This binder covers a face of a RusA family crossover junction endodeoxyribonuclease from Bacteroidales, a patch built from one exposed β-strand, the ends of nearby helices and several loops.

Target sequence: MINFILNKRPLSYNSADPAKKKRYKAELVSSCQRKYKRKLKPYTSEHLYGLVYYFFRENLSLDADNLSKPVWDSLNGVLYGDDSQIITRSIIAIDLNQYDVNLIDFSGLDGETIVDIVNSVFTEKHTLYIECGLVNNNMWIFNLEENANRL

The starting binder was an 80-residue minibinder: RTLPIRYSMPSPGILRVEVRAPNGETVTVDLDLASETASPNRADVDYRFEIDDDGFRLQLTFNLDGQRITIYLEPRRLSQ

Structure prediction before any mutation:
């Protein structure tokens, strides 16, 4: 599993020009490499999940699918060979102006990661927690044709 | 690693999505793939559900402790 934090307002796919996309990629990659350095081992051909927690203190209307694509496009060729390897993508967006971060259930994360998230959300208006890992047996891979034949 | 999102098929043609809300509660949505409808286990869940050739997109918006939470899921079909 690869995870890291970026303290930045996420880029929206519909409003980004090429220069903004390039800077966003550089910041995402730099944040990941700063955490892992030479220990970063990209995935090769495995099926992956992509998870983003977005914590924010800003009055804005979210279109979450426009926030997802720039993250995984930016990490293509860095964390994995092809973003088609990511078979499920998710964003959980939380408005911290109206929600106590201490009430959030971070089950399944190690204590150091939880501390890093909490420290970031207390000091920053925008926190992206980004996680990429192998799909497990609890994740069902969607296949309409196979499932339609299993009546 | 325990993920906040789980997929299962409780019966043919029904895809169940379980999402752990930030307060630890589970929001469950059953997706009827033939009728393209979603059935959340809570009446206060607004949803957008779209099926396409590569999988589906599901956005859930609901109030939790008086606050709005938005969850977006995009599972993709494996090729071939």
């Amino acid at each position: 599993m690869i995870n890291f934090i970026l303290n930045k307002r996420p880029l929206s796919y519909n409003s980004a020009d090429p220069a903004k996309k390039k800077r966003y990629k550089a910041e995402l990659v730099s944040s990941c490499q700063r955490k892992y350095k030479r220990k970063l081992k990209p995935y090769t051909s495995e099926h992956l999940y992509g998870l983003v927690y977005y914590f924010f203190r800003e009055n804005l209307s979210l279109d979450a699918d426009n926030l997802s694509k720039p993250v995984w496009d930016s990490l293509n060729g860095v964390l994995y060979g092809d973003d088609s390897q990511i078979i499920t993508r998710s964003i959980i967006a939380i408005d911290l102006n109206q929600y106590d971060v201490n009430l959030i259930d971070f089950s399944g994360l190690d204590g150091e990661t939880i501390v890093d998230i909490v420290n970031s959300v207390f000091t920053e208006k925008h926190t992206l927690y980004i996680e990429c890992g192998l799909v497990n047996n609890n994740m069902w891979i969607f296949n309409l044709e196979e499932n339609a034949n299993r009546l | 690693r325990t993920l906040p999102i789980r997929y299962s098929m409780p019966s043919p043609g029904i895809l169940r999505v379980e999402v752990r809300a930030p307060n630890g509660e589970t929001v469950t949505v059953d997706l009827d793939l033939a009728s393209e409808t979603a059935s959340p286990n809570r009446a206060d869940v607004d949803y957008r559900f779209e099926i396409d050739d590569d999988g589906f997109r599901l956005q859930l918006t609901f109030n939790l402790d008086g606050q709005r939470i938005t969850i977006y899921l995009e599972p993709r079909r494996l090729s071939q």

The target strand at the center ran from T88 to D95, and the binder's strand 7 lay along it, its backbone pairing with R89, I91 and A93. To one side, target residues W140, F142 and L144 offered a greasy, partly aromatic patch. Target D63 and D65 supplied negative charge, and Y99, I104 and D105 formed a loop region at another edge. Nothing here was measured in a lab: the structures were predicted by a model, and each effect was called from that model's own score for the interface.

Round 1 combined R20H, P22E and Q67W. Effect of the three swaps: predicted strongly unfavorable for binding. In the running best, R20 on strand 2 formed a salt bridge with target D105, and P22 in the next loop sat against I94, Y99 and I104 while its backbone paired with D105. On strand 7, the Q67 side chain hydrogen-bonded to the backbone of Q98 and lay against Y99. With all three changed, the model could not place the binder reliably. E22 would bring negative charge near D105, one possible problem among three. The starting design stayed the running best.

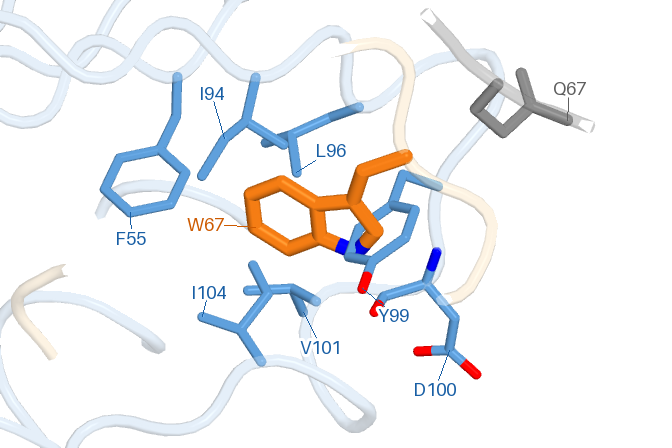
Close-up of Q67W laid onto the earlier design's pose, with the old side chain in gray, the new one in orange, and target residues F55, I94, L96, Y99, D100, V101 and I104 in blue. The close-ups each come from a single predicted structure, whose polar contacts are dashed; the text counts only contacts that most of the models share.

Round 2 combined I5L, S8V and R76K. Engineered into the running best, the trio was predicted to loosen binding to the target by a large margin. On strand 1, L5 kept a light touch on S90 but lost the one on L51, and V8 lost a faint contact with W140. On strand 7, K76 kept its backbone pairing and its packing with I87. Elsewhere, binder M9 came away from W140, L33 from L144 and Y72 from A64. These modest changes don't explain so large a drop, and the three swaps can't be separated. None was kept.

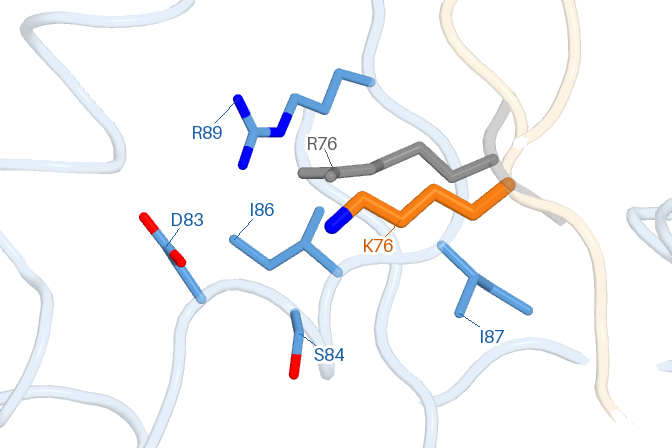
Close-up of R76K beside target residues D83, S84, I86, I87 and R89.

Round 3 combined R6F, G24S and R48N. The variant's predicted affinity was greatly decreased relative to the running best. R6 on strand 1 had rested on N138, G24 on strand 3 had touched nothing steadily, and R48 on strand 5 had bridged the acidic pair D63 and D65. The changed binder had no dependable placement. Asparagine carries no charge, so N48 could not replace that salt bridge, though its share of the loss is unknown. The running best was unchanged.

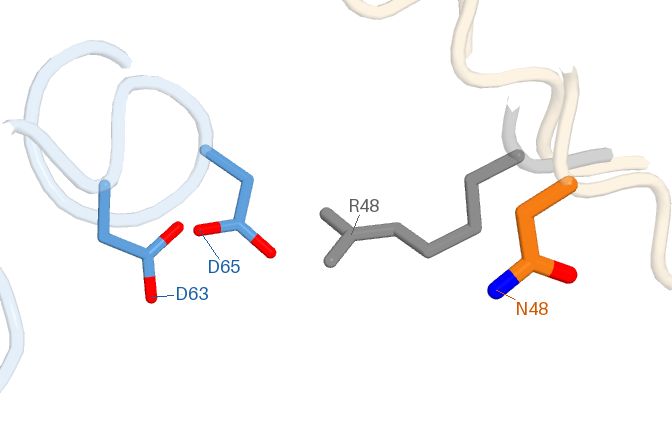
Close-up of R48N beside target residues D63 and D65.

Round 4 tried M9K alone. With this swap made, binding would probably be untouched, by the model's estimate. M9, in a loop, had leaned on W140 and N147; K9 only grazed A148 and N149, and binder L33 lost L144. The methionine's contacts may have contributed little, since losing them cost nothing clear. M9 stayed.

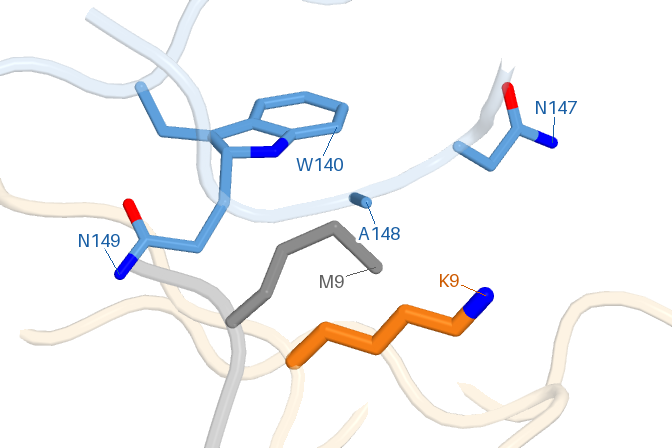
Close-up of M9K beside target residues W140, N147, A148 and N149.

Round 5 tried L33F. Effect: predicted unfavorable for binding. L33, a loop residue, had nestled against F142 and L144, whereas F33 met L151 instead. Binder R48 also lost its salt bridge to D65, and P4 lost L51, while Y72 gained I91. The larger aromatic ring may not have fitted where leucine did. L33 was retained.

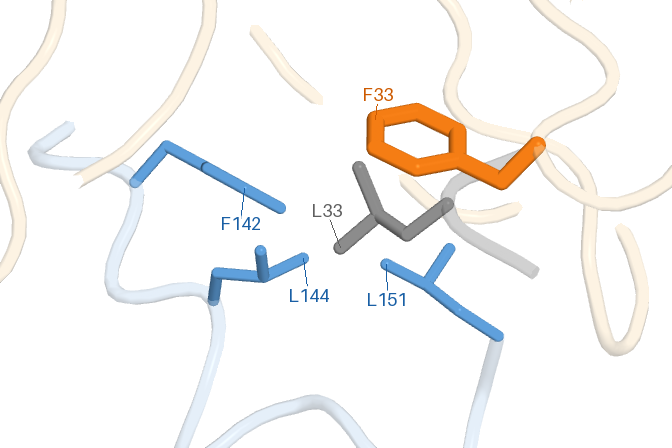
Close-up of L33F beside target residues F142, L144 and L151.

Round 6 tried F56L. Engineered into the running best, it was predicted to loosen binding to the target. Neither side chain at this strand 6 position held a steady target contact. The losses lay elsewhere: R1 from M1, P4 from I92 and M9 from W140, against a new hydrogen bond from the Q67 side chain to the backbone of Y99. Leucine lacks the phenylalanine's ring, so the effect may have been an indirect one, through the binder's own packing. F56 stayed.

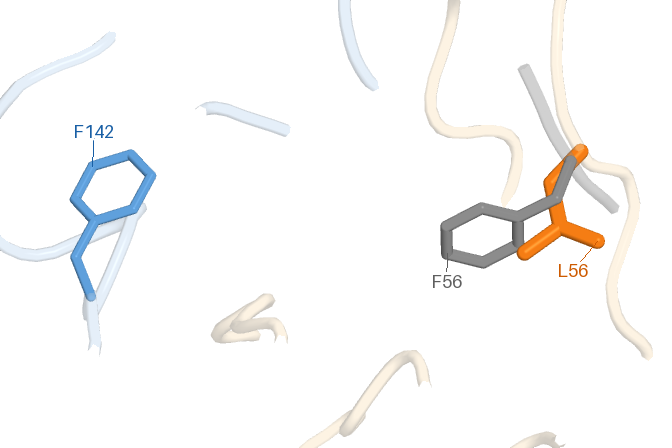
Close-up of F56L beside target residue F142.

Round 7 tried G24E. The variant's predicted affinity was greatly decreased relative to the running best. G24 on strand 3 had made no steady contact, yet with E24 the model no longer settled on a trustworthy arrangement. Glycine has no side chain, and this spot may simply have lacked room for one. G24 was kept.

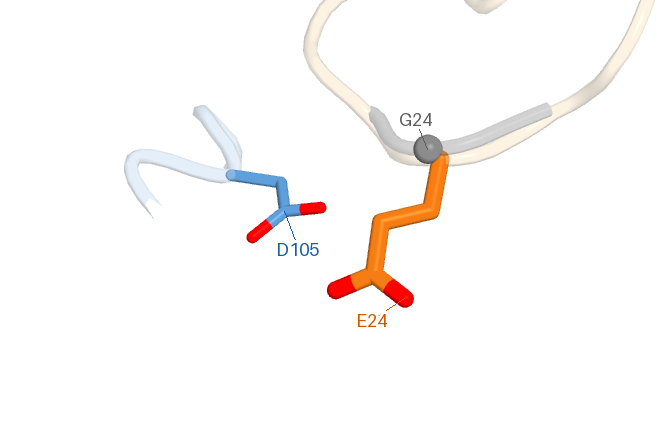
Close-up of G24E beside target residue D105.

Round 8 combined P4S, M9E and T70S. With these swaps made, binding would probably be badly compromised, according to the model. P4 on strand 1 had covered L51 and I92, M9 had leaned on W140 and N147, and T70 on strand 7 had paired with A93 through its backbone. No reliable placement emerged for the triple variant, so there were no new contacts to read and no way to tell which swap did the harm. All three were dropped.

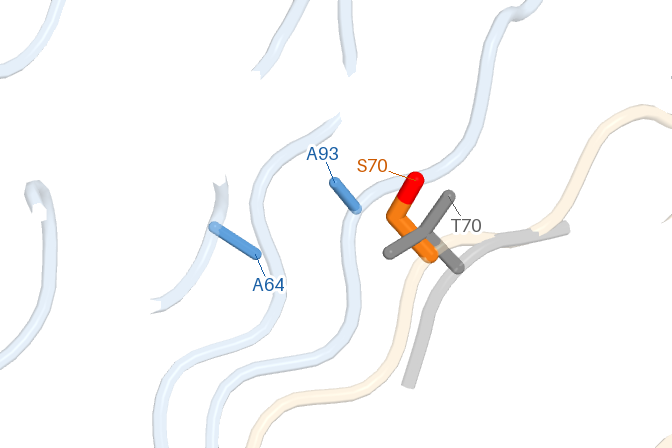
Close-up of T70S beside target residues A64 and A93.

Round 9 tried Q67A. Effect: predicted favorable for binding. The swap gave up the glutamine side chain's hydrogen bond to the backbone of Q98 and its packing there, but A67 still lay against Y99. Nearby, binder I69 gained I94, while M9 lost W140. A small, nonpolar side chain may have suited this strand 7 position better than a longer polar one. Q67A was carried forward in the new running best.

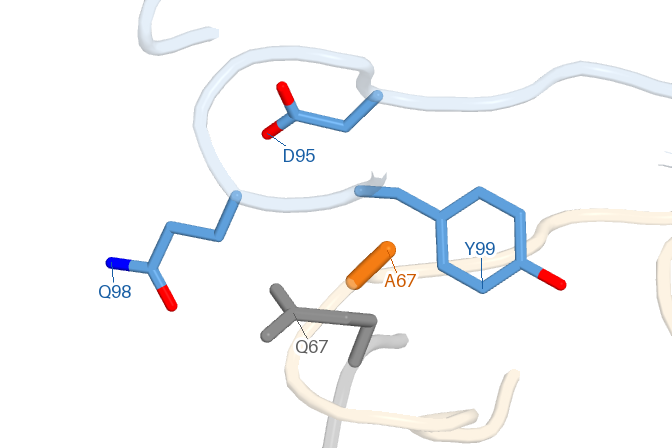
Close-up of Q67A beside target residues D95, Q98 and Y99.

Round 10 tried S11A. Engineered into the running best, it was predicted to preserve binding to the target. Neither the loop serine nor the alanine touched the target steadily, which fits the lack of effect. S11 stayed.

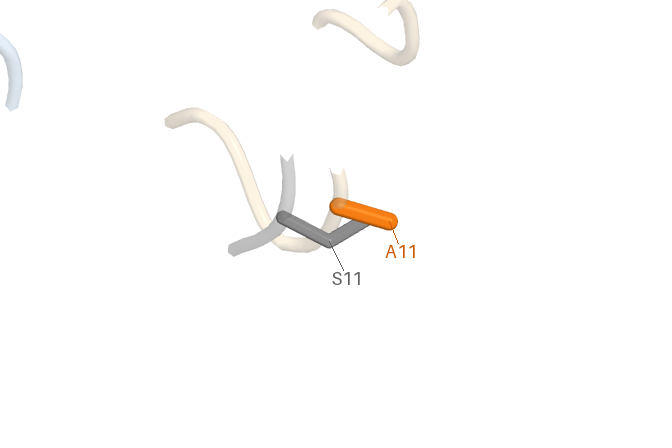
Close-up of S11A, with no target residue close enough to be drawn.

Round 11 tried P75Q. The variant's predicted affinity was increased relative to the running best. On strand 7, P75 had only brushed I87 and T88. The Q75 side chain hydrogen-bonded to the backbone of I87 and also to T88. The binder's own D65 gained a hydrogen bond to Y99 and contact with L103, while P4 lost I92. Glutamine's polar side chain can form hydrogen bonds that proline's cannot, a likely part of the gain. P75Q joined Q67A in the running best.

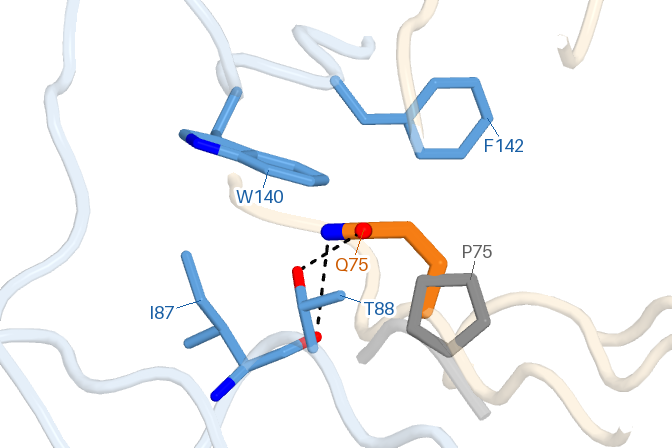
Close-up of P75Q beside target residues I87, T88, W140 and F142.

Round 12 tried T2K. With this swap made, binding would probably be untouched, the model suggested. Neither T2 nor K2, near the start of the chain, had a steady contact, so the added positive charge found no clear partner. T2 remained.

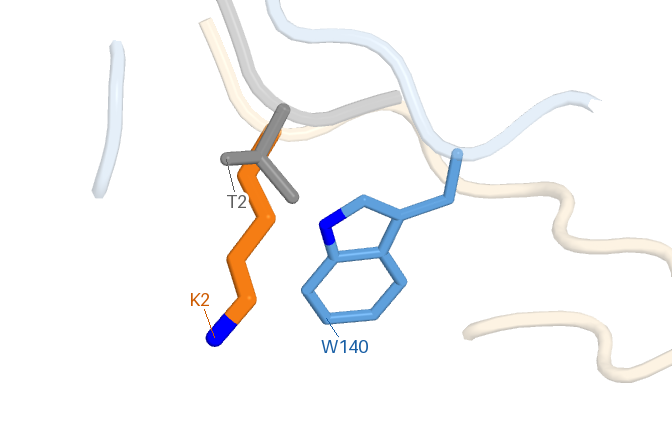
Close-up of T2K beside target residue W140.

Round 13 combined P4S, E36K and A38V. Effect of the three swaps: predicted favorable for binding. P4 had rested on L51; S4 lay against D105 instead, as the whole binder shifted on the target. T2 gained L103 and D105, and L3 exchanged Y49 for Y99. R1 lost its salt bridge with E131, and P22 lost I94. K36 and V38, both on strand 4, touched nothing steadily, as was true of the residues they replaced. The gain may have come from the new placement, but it can't be assigned to any one swap. All three were carried forward.

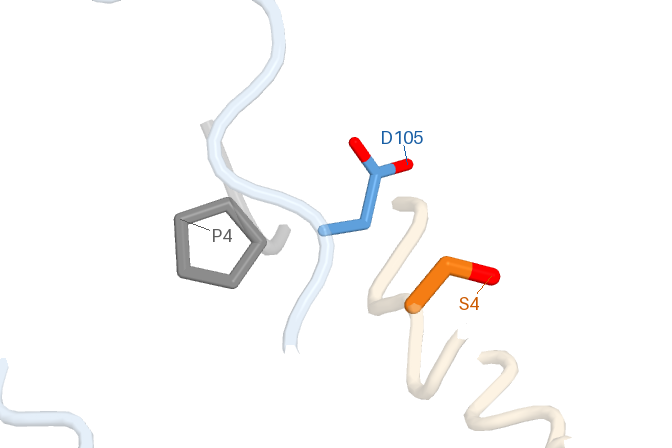
Close-up of P4S, with the old binder laid onto the new pose, beside target residue D105.

Round 14 tried G55I. Engineered into the running best, it was predicted to loosen binding to the target greatly. G55 on strand 6 had lightly met L144; I55 did not. L3 lost its backbone pairing with D105, and S4 lost D105 too, although Y7 gained I141 and Q75 gained W140. The bulky isoleucine may have been too large for a glycine position. G55 stayed.

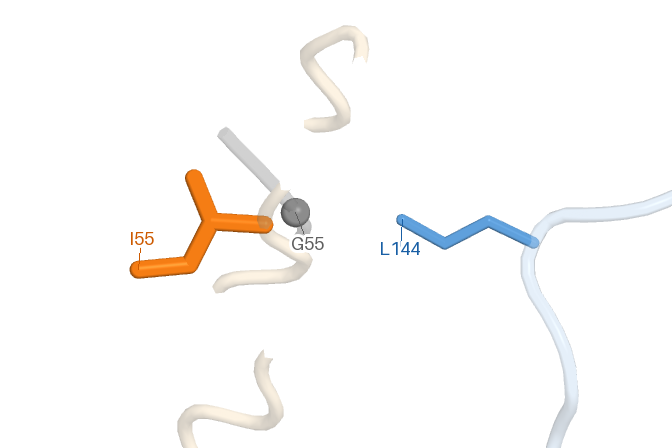
Close-up of G55I beside target residue L144.

Round 15 tried Q75P. The variant's predicted affinity was greatly decreased relative to the running best. In the shifted placement, Q75 packed against T88, I141, F142 and L144, and its side chain hydrogen-bonded to the backbone of F142. P75 kept only the packing with F142. Binder D65 also lost its hydrogen bond to Y99, and S4 lost D105. Proline's shorter, nonpolar side chain could not replace that hydrogen bond, a probable part of the loss. Q75 was kept.

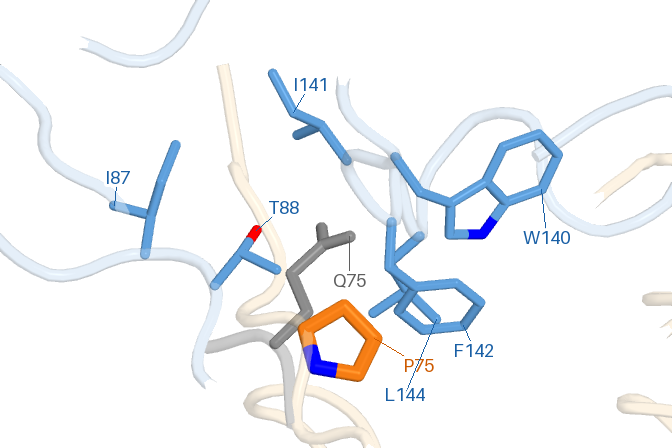
Close-up of Q75P beside target residues I87, T88, W140, I141, F142 and L144.

Round 16 tried T2K again, now in the shifted placement. With this swap made, binding would probably be untouched, in the model's view. T2 had lain against L103 and D105, and K2 kept both and added I104. Lysine's positive charge near D105 might have been expected to help, but no clear gain was predicted. T2 stayed.

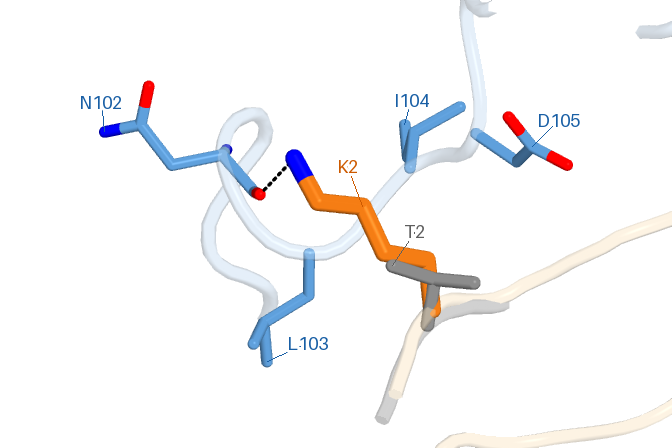
Close-up of T2K beside target residues N102, L103, I104 and D105.

Round 17 tried Y72V. Effect: predicted strongly unfavorable for binding. Y72 on strand 7 had packed against A64, D65 and S68 on a target helix as well as I91. V72 kept I91, including the backbone pairing, but lost all three helix contacts. T2 and S4 also came away from D105. Valine is smaller and has no aromatic ring, so it probably could not fill the same space. Y72 was retained.

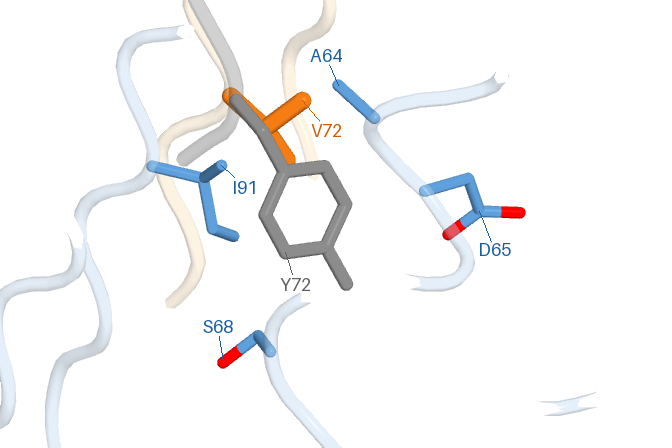
Close-up of Y72V beside target residues A64, D65, S68 and I91.

The best design overall was therefore the one from round 13, carrying P4S, E36K, A38V, Q67A and P75Q, and it was predicted to bind far better than the start: RTLSIRYSMPSPGILRVEVRAPNGETVTVDLDLASKTVSPNRADVDYRFEIDDDGFRLQLTFNLDGARITIYLEQRRLSQ

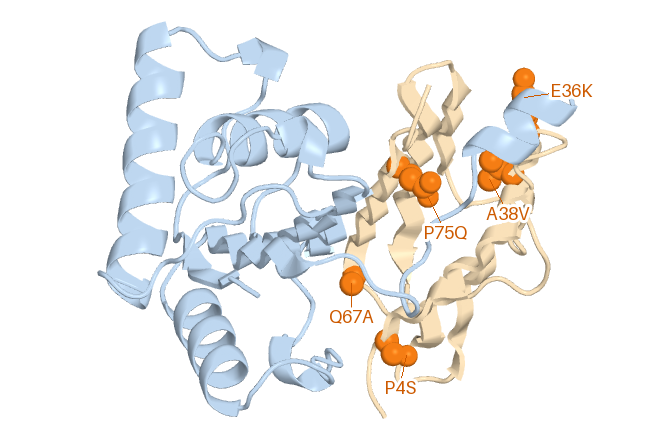
The whole final complex, with the target in pale blue, the binder in pale orange, and the side chains that differ from the start as orange spheres.

For this target, the predictions favor a binder strand paired with R89 to D95, with side chains chosen position by position. Position 72 needs a large aromatic residue to cover A64, D65 and S68; valine was too little. Position 75 favors glutamine over proline, with support from swaps in both directions. Position 67 favors small, nonpolar alanine beside Y99; tryptophan failed there only in company, so its own effect is uncertain.

Against W140, F142 and L144, leucine at 33 and phenylalanine at 56 did better than the alternatives tried. An arginine at 48 suits acidic D63 and D65, though its loss was never tested alone. Glycines 24 and 55 are best left without side chains, even where they touch little.

Position 2 accepts threonine or lysine, and position 9 accepted lysine in the starting design. Serine at 4 appeared in both a failed trio and a successful one, so its value depends on context or on its companions. Above all, the predictions advise against giving up well-placed bulk at 72 or the polar side chain at 75.